The target is a glutaredoxin domain-containing protein from Enterococcus.

Target sequence: MLTLFQRETCPYCRSVRERMTQLGLDYICINLPKTRTERVVMQKITGNHFIPALIDGKNVIPGKLEFNQHILDYLNLHFDRSENQR

Starting minibinder sequence: MSLELLKAYLELFLSPKEMEEFERLLEKYSSDEEKALAVAFAAAQVIEAKKNGKKIKSIENFKDNGFAVYYEDGTSLSIEFRKNQ

The predicted pose of the binder on its target:
Amino acid sequence: MLTLFQRETCPYCRSVRERMTQLGLDYICINLPKTRTERVVMQKITGNHFIPALIDGKNVIPGKLEFNQHILDYLNLHFDRSENQR
Amino acid sequence: MSLELLKAYLELFLSPKEMEEFERLLEKYSSDEEKALAVAFAAAQVIEAKKNGKKIKSIENFKDNGFAVYYEDGTSLSIEFRKNQ
């Protein structure tokens, strides 16, 4: 089961959500407070307050400031069946 | 951590009404370990919010699709179980 820490108004989160839909992935969506200092529980889990952040079982992929490519790369590597074309 | 230990811990921070609502959520999702962890995450986040002076306005269930905690200051925490399969 995948867990995504995110906000609906964050464009970096939107791209991740759209990719998860394209890949047909079920996930738990945790919608965090706008104020970064109020994300204490996520910060204890991921090590920072940036979103999007992803948990895949025991694999914790922390967020980065204004960045999502590392999460998209993770999803593509582990769940993209079209990687096997040709 | 057992469900009883988690409930005892939550009672230290939640009002009786808030505790009743969280107990219903914990029971509802108790058979799905990852959803139960999401409820525990929400409880931990609520405890932190109360330490920072926030007050719960309401807790809303989205049937089997998640829940939200709304604070009196207009902020919220929500958890959705999204299915795409």
């Amino acid at each position: 089961m995948l867990t995504l820490f995110q906000r609906e108004t964050c464009p970096y989160c939107r791209s991740v959500r759209e990719r998860m839909t394209q890949l047909g992935l079920d996930y738990i969506c945790i919608n965090l407070p706008k104020t970064r200092t109020e994300r204490v529980v996520m910060q204890k889990i991921t090590g920072n307050h940036f979103i999007p952040a992803l948990i895949d079982g025991k694999n914790v992929i922390p967020g980065k400031l204004e960045f999502n490519q590392h999460i998209l790369d993770y999803l593509n590597l582990h769940f993209d069946r079209s990687e096997n074309q040709r | 951590m057992s469900l009883e230990l988690l409930k005892a811990y939550l009672e230290l921070f939640l009002s009786p009404k808030e505790m009743e609502e969280f107990e219903r959520l914990l029971e509802k999702y108790s058979s799905d370990e990852e959803k139960a962890l999401a409820v525990a995450f929400a409880a931990a986040q609520v405890i932190e919010a109360k330490k920072n002076g926030k007050k719960i306005k309401s807790i809303e269930n989205f049937k089997d699709n998640g829940f939200a905690v709304y604070y009196e200051d207009g902020t919220s925490l929500s958890i959705e179980f999204r299915k795409n399969q």

Nothing here was measured: all structures and effects come from computer prediction.

If we make E34M, L77N, E80T and Q85R in the binder, do we lose predicted affinity? Yes, it falls, so the starting design remains the incumbent, the best so far. Thr80 removes a like-charge pairing with target Glu8, and Met34 packs more widely. However, hydrogen bonds to the backbone of target Met1, Gly24 and Glu38 disappear, as does binder Lys54's salt bridge, perhaps outweighing those gains.

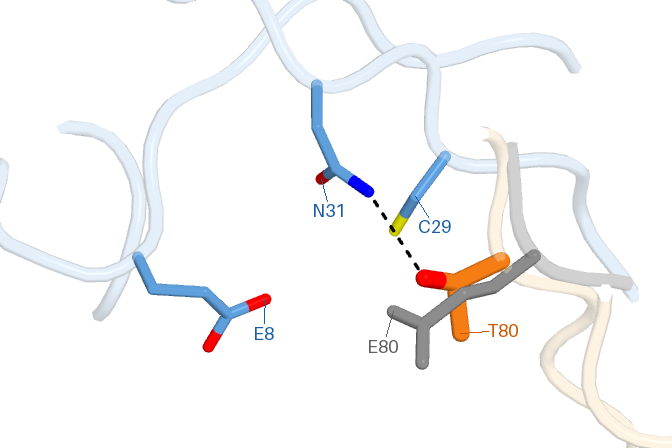
E80T near target Glu8, Cys29 and Asn31, with the old side chain gray, the new one orange and target residues blue. Here and below, any dashes link polar atoms that lie close in one sampled model; a bond that most other predictions lack is treated as absent in the text.

Is N52R with S78T neutral for predicted binding? Yes, roughly, and neither edit is kept. On the binder's third helix, Arg52 reaches target Glu38 and the backbone of Thr37, where Asn52 had no steady contact. On its third strand, Thr78 preserves the backbone pairing with target Asn31.

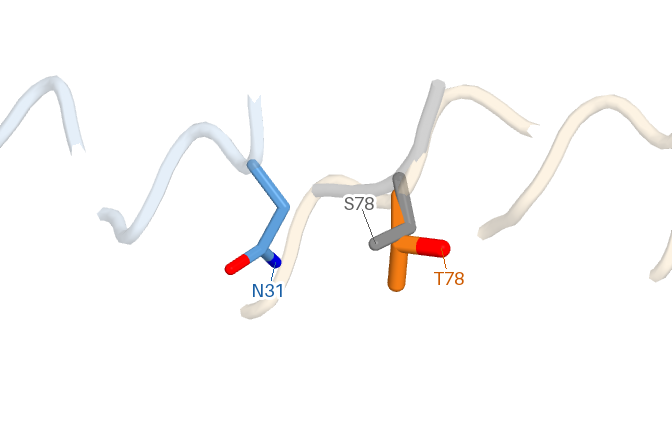
S78T beside target Asn31.

Which direction does predicted affinity move with F41V and Q85T? Sharply downward. The binder's Phe41, on the third helix, lies against a hydrophobic patch of target Phe5, Ile30, Leu32, Val41, Met42 and Ile45. The smaller valine reaches only Ile30. That probably costs more than terminal Thr85 recovers by hydrogen bonding to target Asp26.

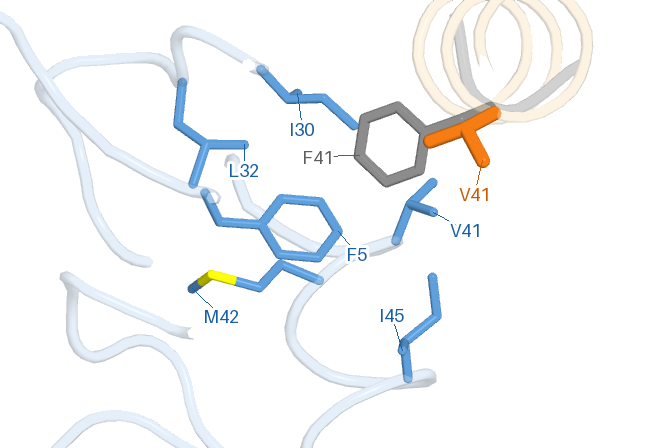
F41V among target Phe5, Ile30, Leu32, Val41, Met42 and Ile45.

Do E34I, A44R, S76V and F81I cost us predicted affinity? Yes, a great deal. Ile81, on the third strand, loses phenylalanine's packing against target Ile28, although Ile34 now touches that residue. Arg44 puts a bulky, charged group against hydrophobic target Val41. Either could hurt, but the trial does not separate them.

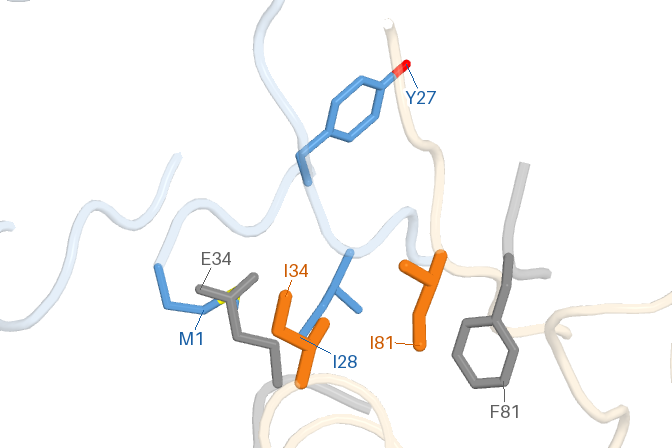
E34I and F81I near target Met1, Tyr27 and Ile28, with the old binder laid onto the new pose.

Is the pair F41L and N84H a neutral change? No, it is predicted to be very detrimental. Leucine is hydrophobic, yet it only grazes the patch that the binder's Phe41 covered, suggesting that size and shape matter. In the binder's tail, His84 loses asparagine's contacts with target Thr21 and Leu25.

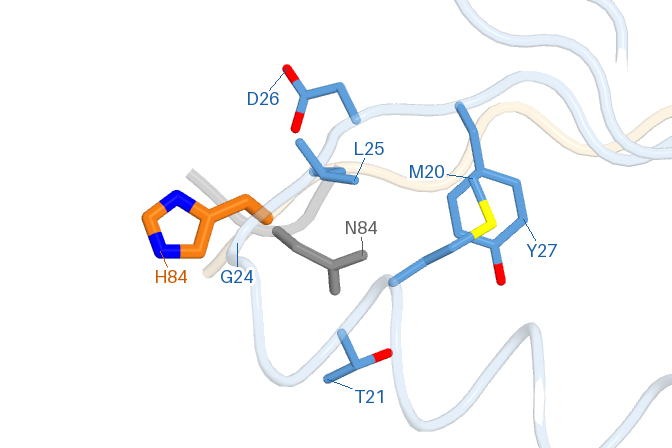
N84H near target Thr21, Gly24, Leu25 and Asp26.

Where does predicted affinity go with E80V and N84S? It stays about level, and the incumbent stands. Val80 keeps the backbone pairing with target Cys29 while removing the like charge near Glu8. Ser84 gives up target Thr21 and Leu25 but adds hydrogen bonds to Gly24 and Asp26, so a small polar residue seems tolerable here.

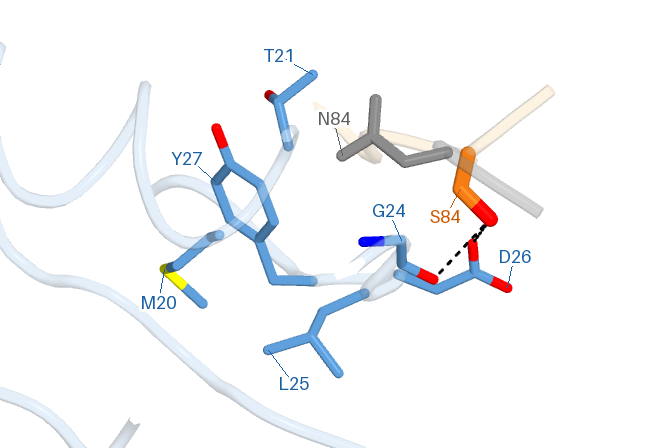
N84S near target Thr21, Gly24, Leu25 and Asp26.

If we make E34P, L77Y, S78D and E80D, do we lose predicted affinity? Yes, heavily. The strand pairing survives, and Tyr77 gains packing against target Ile30. But Pro34 loses the hydrogen bond to target Met1 and may strain its helix. Aspartate also tends to favor strands poorly, and Asp80 still sits near the negative charge of target Glu8.

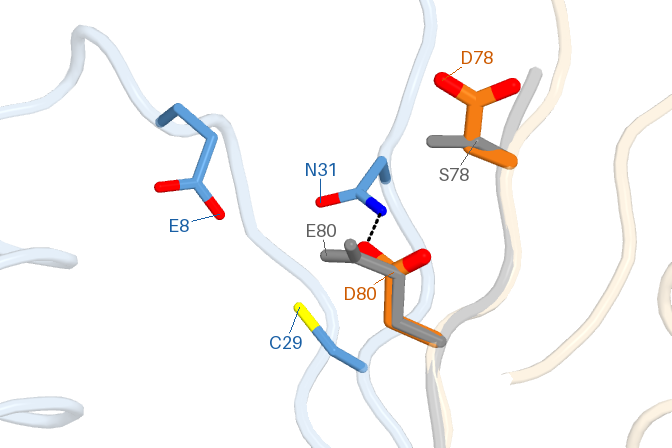
E80D and S78D near target Glu8, Cys29 and Asn31.

Are F41M and S78Y neutral together? No, predicted binding is much weaker. Tyr78 adds a hydrogen bond to target Glu8, but the binder's flexible Met41 packs only against target Val41. The extra polar contact apparently cannot make up for the missing aromatic ring.

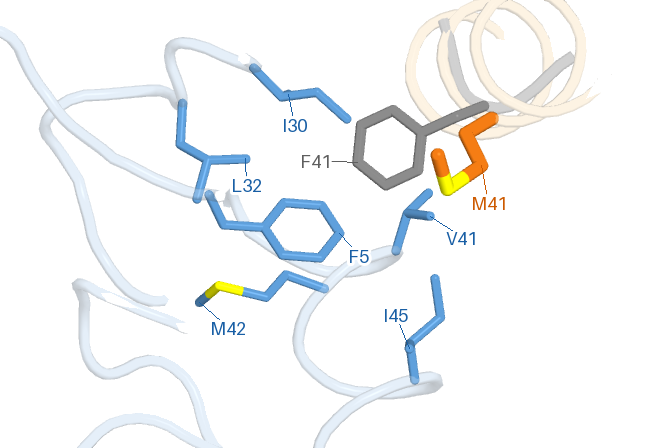
F41M among target Phe5, Ile30, Leu32, Val41, Met42 and Ile45.

Which way do K35S, Q45L, S78A and I79Q move predicted affinity? Far downward, and the complex can no longer be modelled with confidence. In the incumbent, Gln45 hydrogen bonds to the backbone of target Glu38, Ser78's hydroxyl bonds to Asn31, and Ile79 packs against Ile30. The replacements are chemically ill suited to those roles, though their actual contacts are unknown.

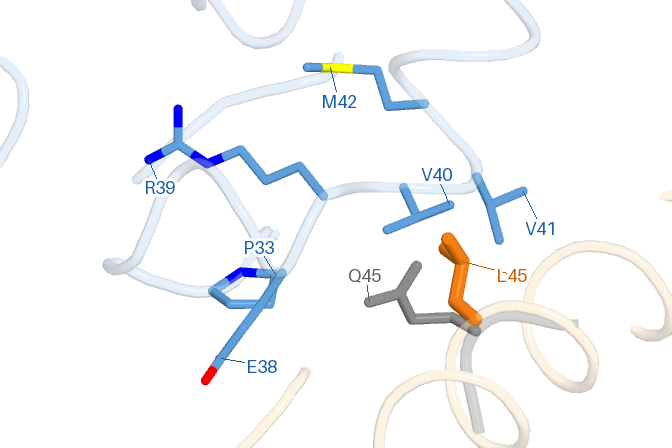
Q45L near target Glu38 and Val41, with the variant laid onto the earlier design's pose.

Do we give up predicted affinity with F41M and F81W? Yes, by a wide margin. Trp81 retains the packing against target Ile28, while the binder's Met41 touches only target Val41 and Ile45. Thinner coverage of the hydrophobic patch is again the likely cause.

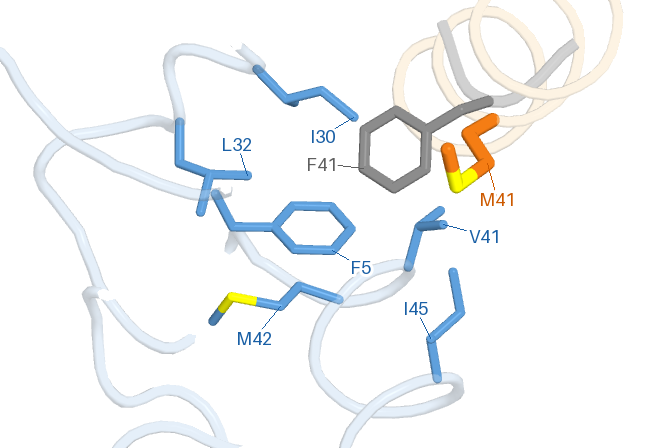
F41M beside target Phe5, Ile30, Val41 and Ile45.

Is the set E34Q, A38Q, E80K and F81L neutral for predicted binding? No, it is strongly detrimental, and no reliable binding geometry emerges. The incumbent's Ala38 and Phe81 both rest against target Ile28, so a longer, polar Gln38 and a smaller Leu81 might spoil that fit. Whether Lys80 could pair with target Glu8 remains unknown.

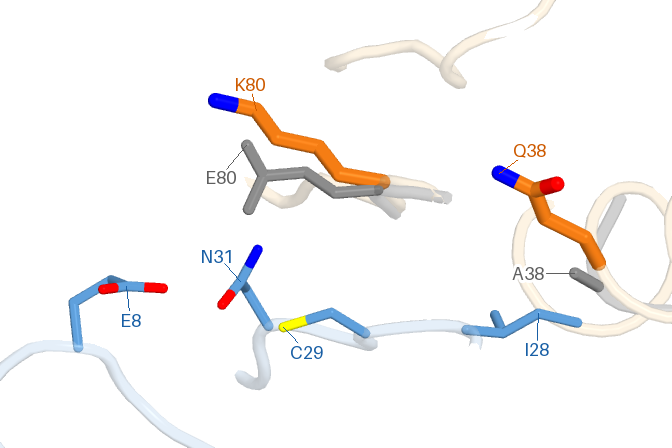
E80K and A38Q near target Glu8, Ile28, Cys29 and Asn31.

Which direction does predicted affinity move with Y9E, L37F, A43G and N52R? Upward, and this design becomes the incumbent. Leu37 had no steady contact, but Phe37 packs against target Ile45 and Ile55, extending the hydrophobic surface beside the binder's Phe41. Arg52 again reaches target Thr37 and Glu38, while Glu9 and Gly43 make no lasting target contact. Since N52R brought no clear gain alongside S78T, Phe37 is a plausible contributor, though it is not isolated.

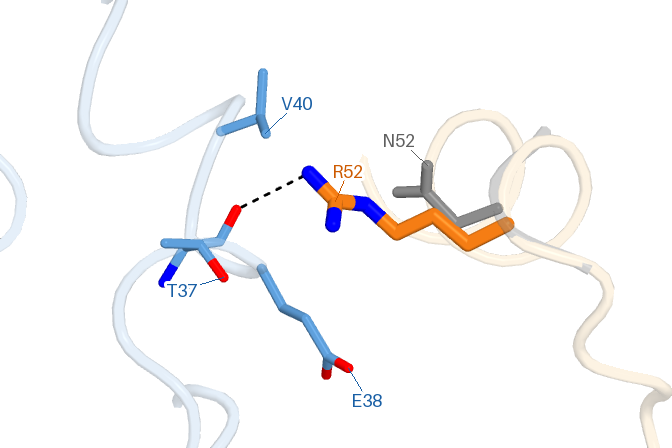
N52R near target Thr37, Glu38 and Val40.

If we now make L77M, E80M, F81T and R82H, do we lose predicted affinity? Yes, it falls. Along the binder's third strand, Met80 loses a hydrogen bond to target Asn31, Thr81 barely reaches Ile28, and His82 loses arginine's salt bridge to Glu8. The backbone pairing with target Tyr27 and Cys29 persists, so the side chains probably account for the drop.

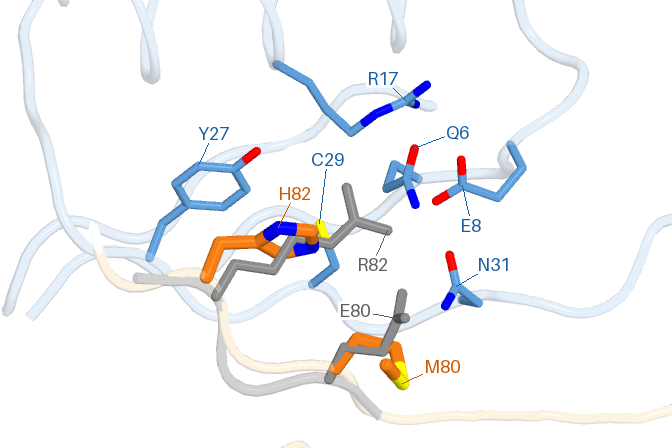
R82H and E80M near target Glu8, Tyr27, Cys29 and Asn31.

Is F81S with K83M a neutral change? No, it is predicted to be detrimental. Met83 packs against target Asp26 as lysine did, but little Ser81 only brushes Ile28, and the binder's Ala38 loses that contact too. This suggests that position 81 needs hydrophobic bulk.

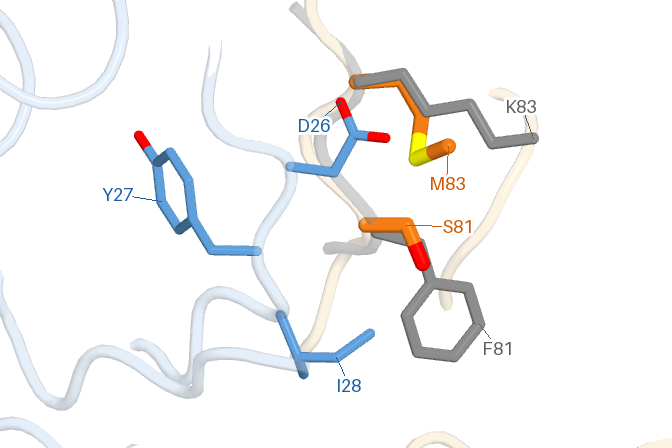
F81S and K83M near target Asp26, Tyr27 and Ile28.

Where do A38V, A44V, E48D and R52Y take predicted affinity? Steeply downward. Asp48 gains a salt bridge to target Lys44, but Val38 loses Ile28 and Tyr52 loses Thr37 and Glu38. The binder's Phe37 also shifts away from target Ile45 and Ile55. Branched valines may be too large for the alanine sites, displacing the helix.

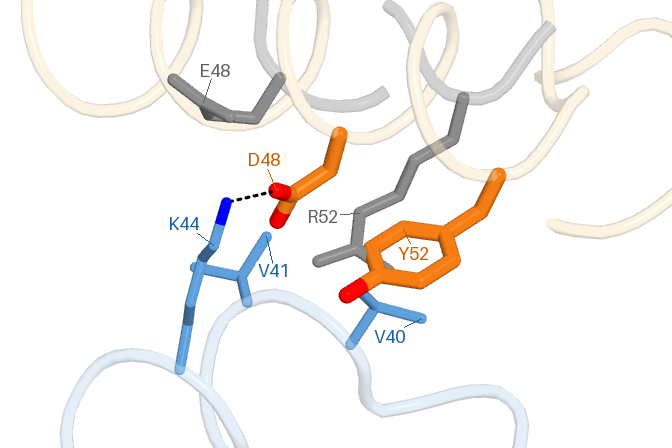
E48D and R52Y near target Val40, Val41 and Lys44, with the old binder laid onto the new pose.

Do E34F, S78N, R82W and N84L lower predicted affinity? Yes, they do. Phe34 finds no partner beyond target Met1, and Asn78 stays paired with Asn31. Trp82 gives up the salt bridge to target Glu8, while Leu84 loses Thr21 and Leu25 and has no polar side chain to compensate. Their separate effects are unresolved.

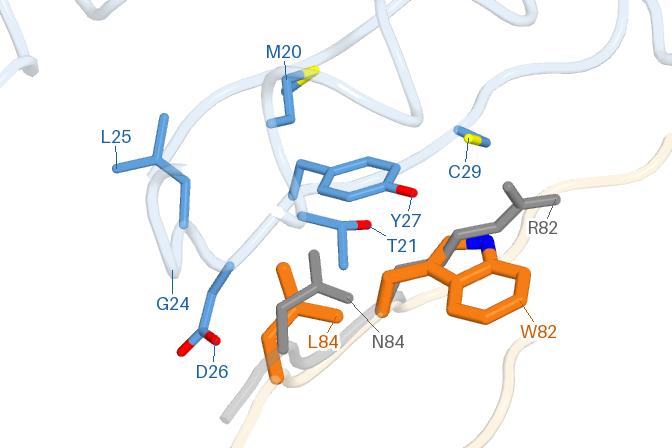
R82W and N84L near target Thr21, Leu25, Asp26 and Tyr27.

Are K63G and I79V neutral for predicted binding? Yes, approximately, and they are not carried forward. Binder loop position 63 has no steady target contact either way. Val79 touches target Ile30 more lightly than isoleucine did, so this strand position seems to tolerate a slightly smaller hydrophobic residue.

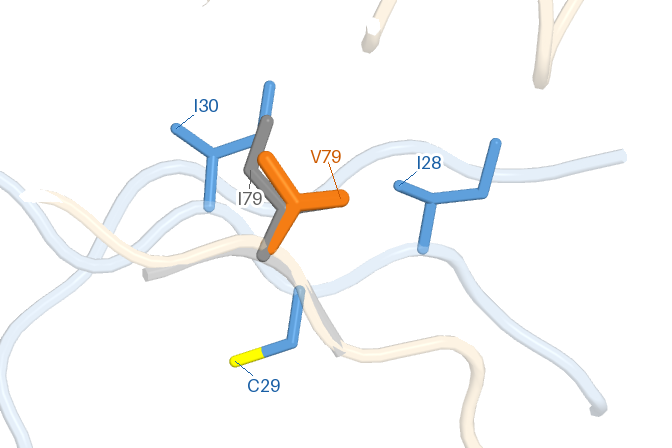
I79V near target Ile28, Cys29 and Ile30.

Which way does predicted affinity move with E34W, F41K, E80W and K83Y? Downward. Trp34 spreads over target Met1, Leu2 and Asp26 through Ile28, and Trp80 packs against Glu8, Cys29 and Asn31. But the binder's Lys41 brings a charge to the hydrophobic patch and touches only target Val41 and Ile45, which probably outweighs the added packing.

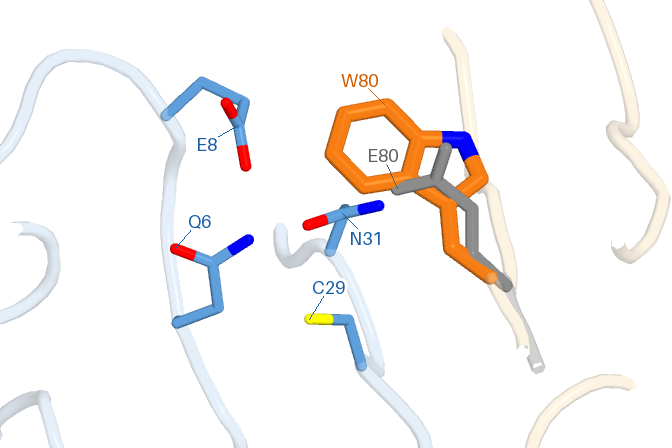
E80W near target Glu8, Cys29 and Asn31.

If we make E34S and R82I, do we lose predicted affinity? No, we gain it, and this design becomes the incumbent. Ser34 still touches target Met1. Ile82 keeps its backbone pairing and packing with target Tyr27, and sheds both the salt bridge to Glu8 and a like charge near Arg17. Isoleucine's preference for strands may help, since histidine and tryptophan removed the same charge in designs that fared worse. The contacts alone do not explain the gain, and neither edit is isolated.

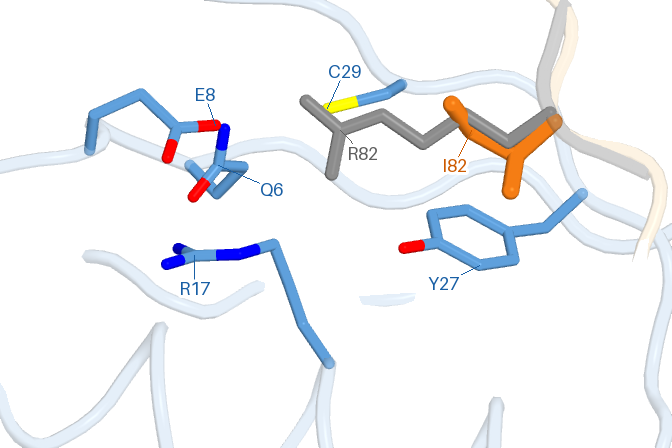
R82I near target Glu8, Arg17, Tyr27 and Cys29.

The best design overall carries Y9E, E34S, L37F, A43G, N52R and R82I, and its interface is predicted with confidence.

Final sequence: MSLELLKAELELFLSPKEMEEFERLLEKYSSDESKAFAVAFAGAQVIEAKKRGKKIKSIENFKDNGFAVYYEDGTSLSIEFIKNQ

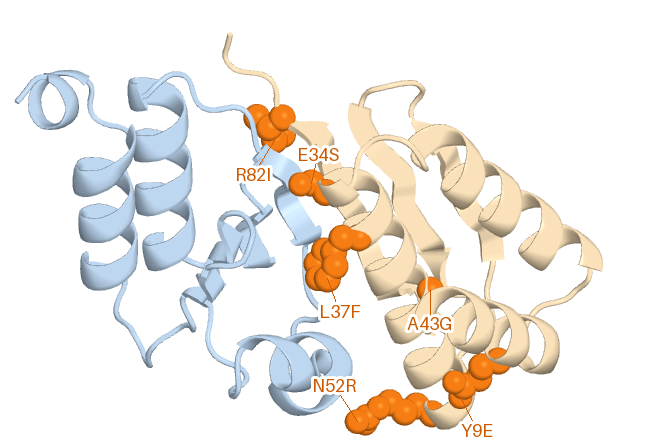
The final complex, with the target pale blue, the binder pale orange and side chains that differ from the start as orange spheres.

What does this target want from a binder? The predictions favor a helix that covers its hydrophobic patch with phenylalanine at binder position 41; every design with valine, leucine, methionine or lysine there fared worse. The best design adds Phe37 against target Ile45 and Ile55, keeps small alanines at 38 and 44, and uses Gln45, Arg52 and Lys54 for polar contacts around target Glu38.

They also favor a strand whose positions 78, 80 and 82 pair with the backbone of target Asn31, Cys29 and Tyr27. Serine or threonine suits 78, isoleucine or valine suits 79, and an aromatic ring at 81 covers target Ile28. Isoleucine works at 82, where the salt bridge appears dispensable, and a small polar residue suits 84. The predictions argue against shrinking the aromatic anchors, crowding the alanine sites, or trading hydrophobic coverage for extra contacts at the rim.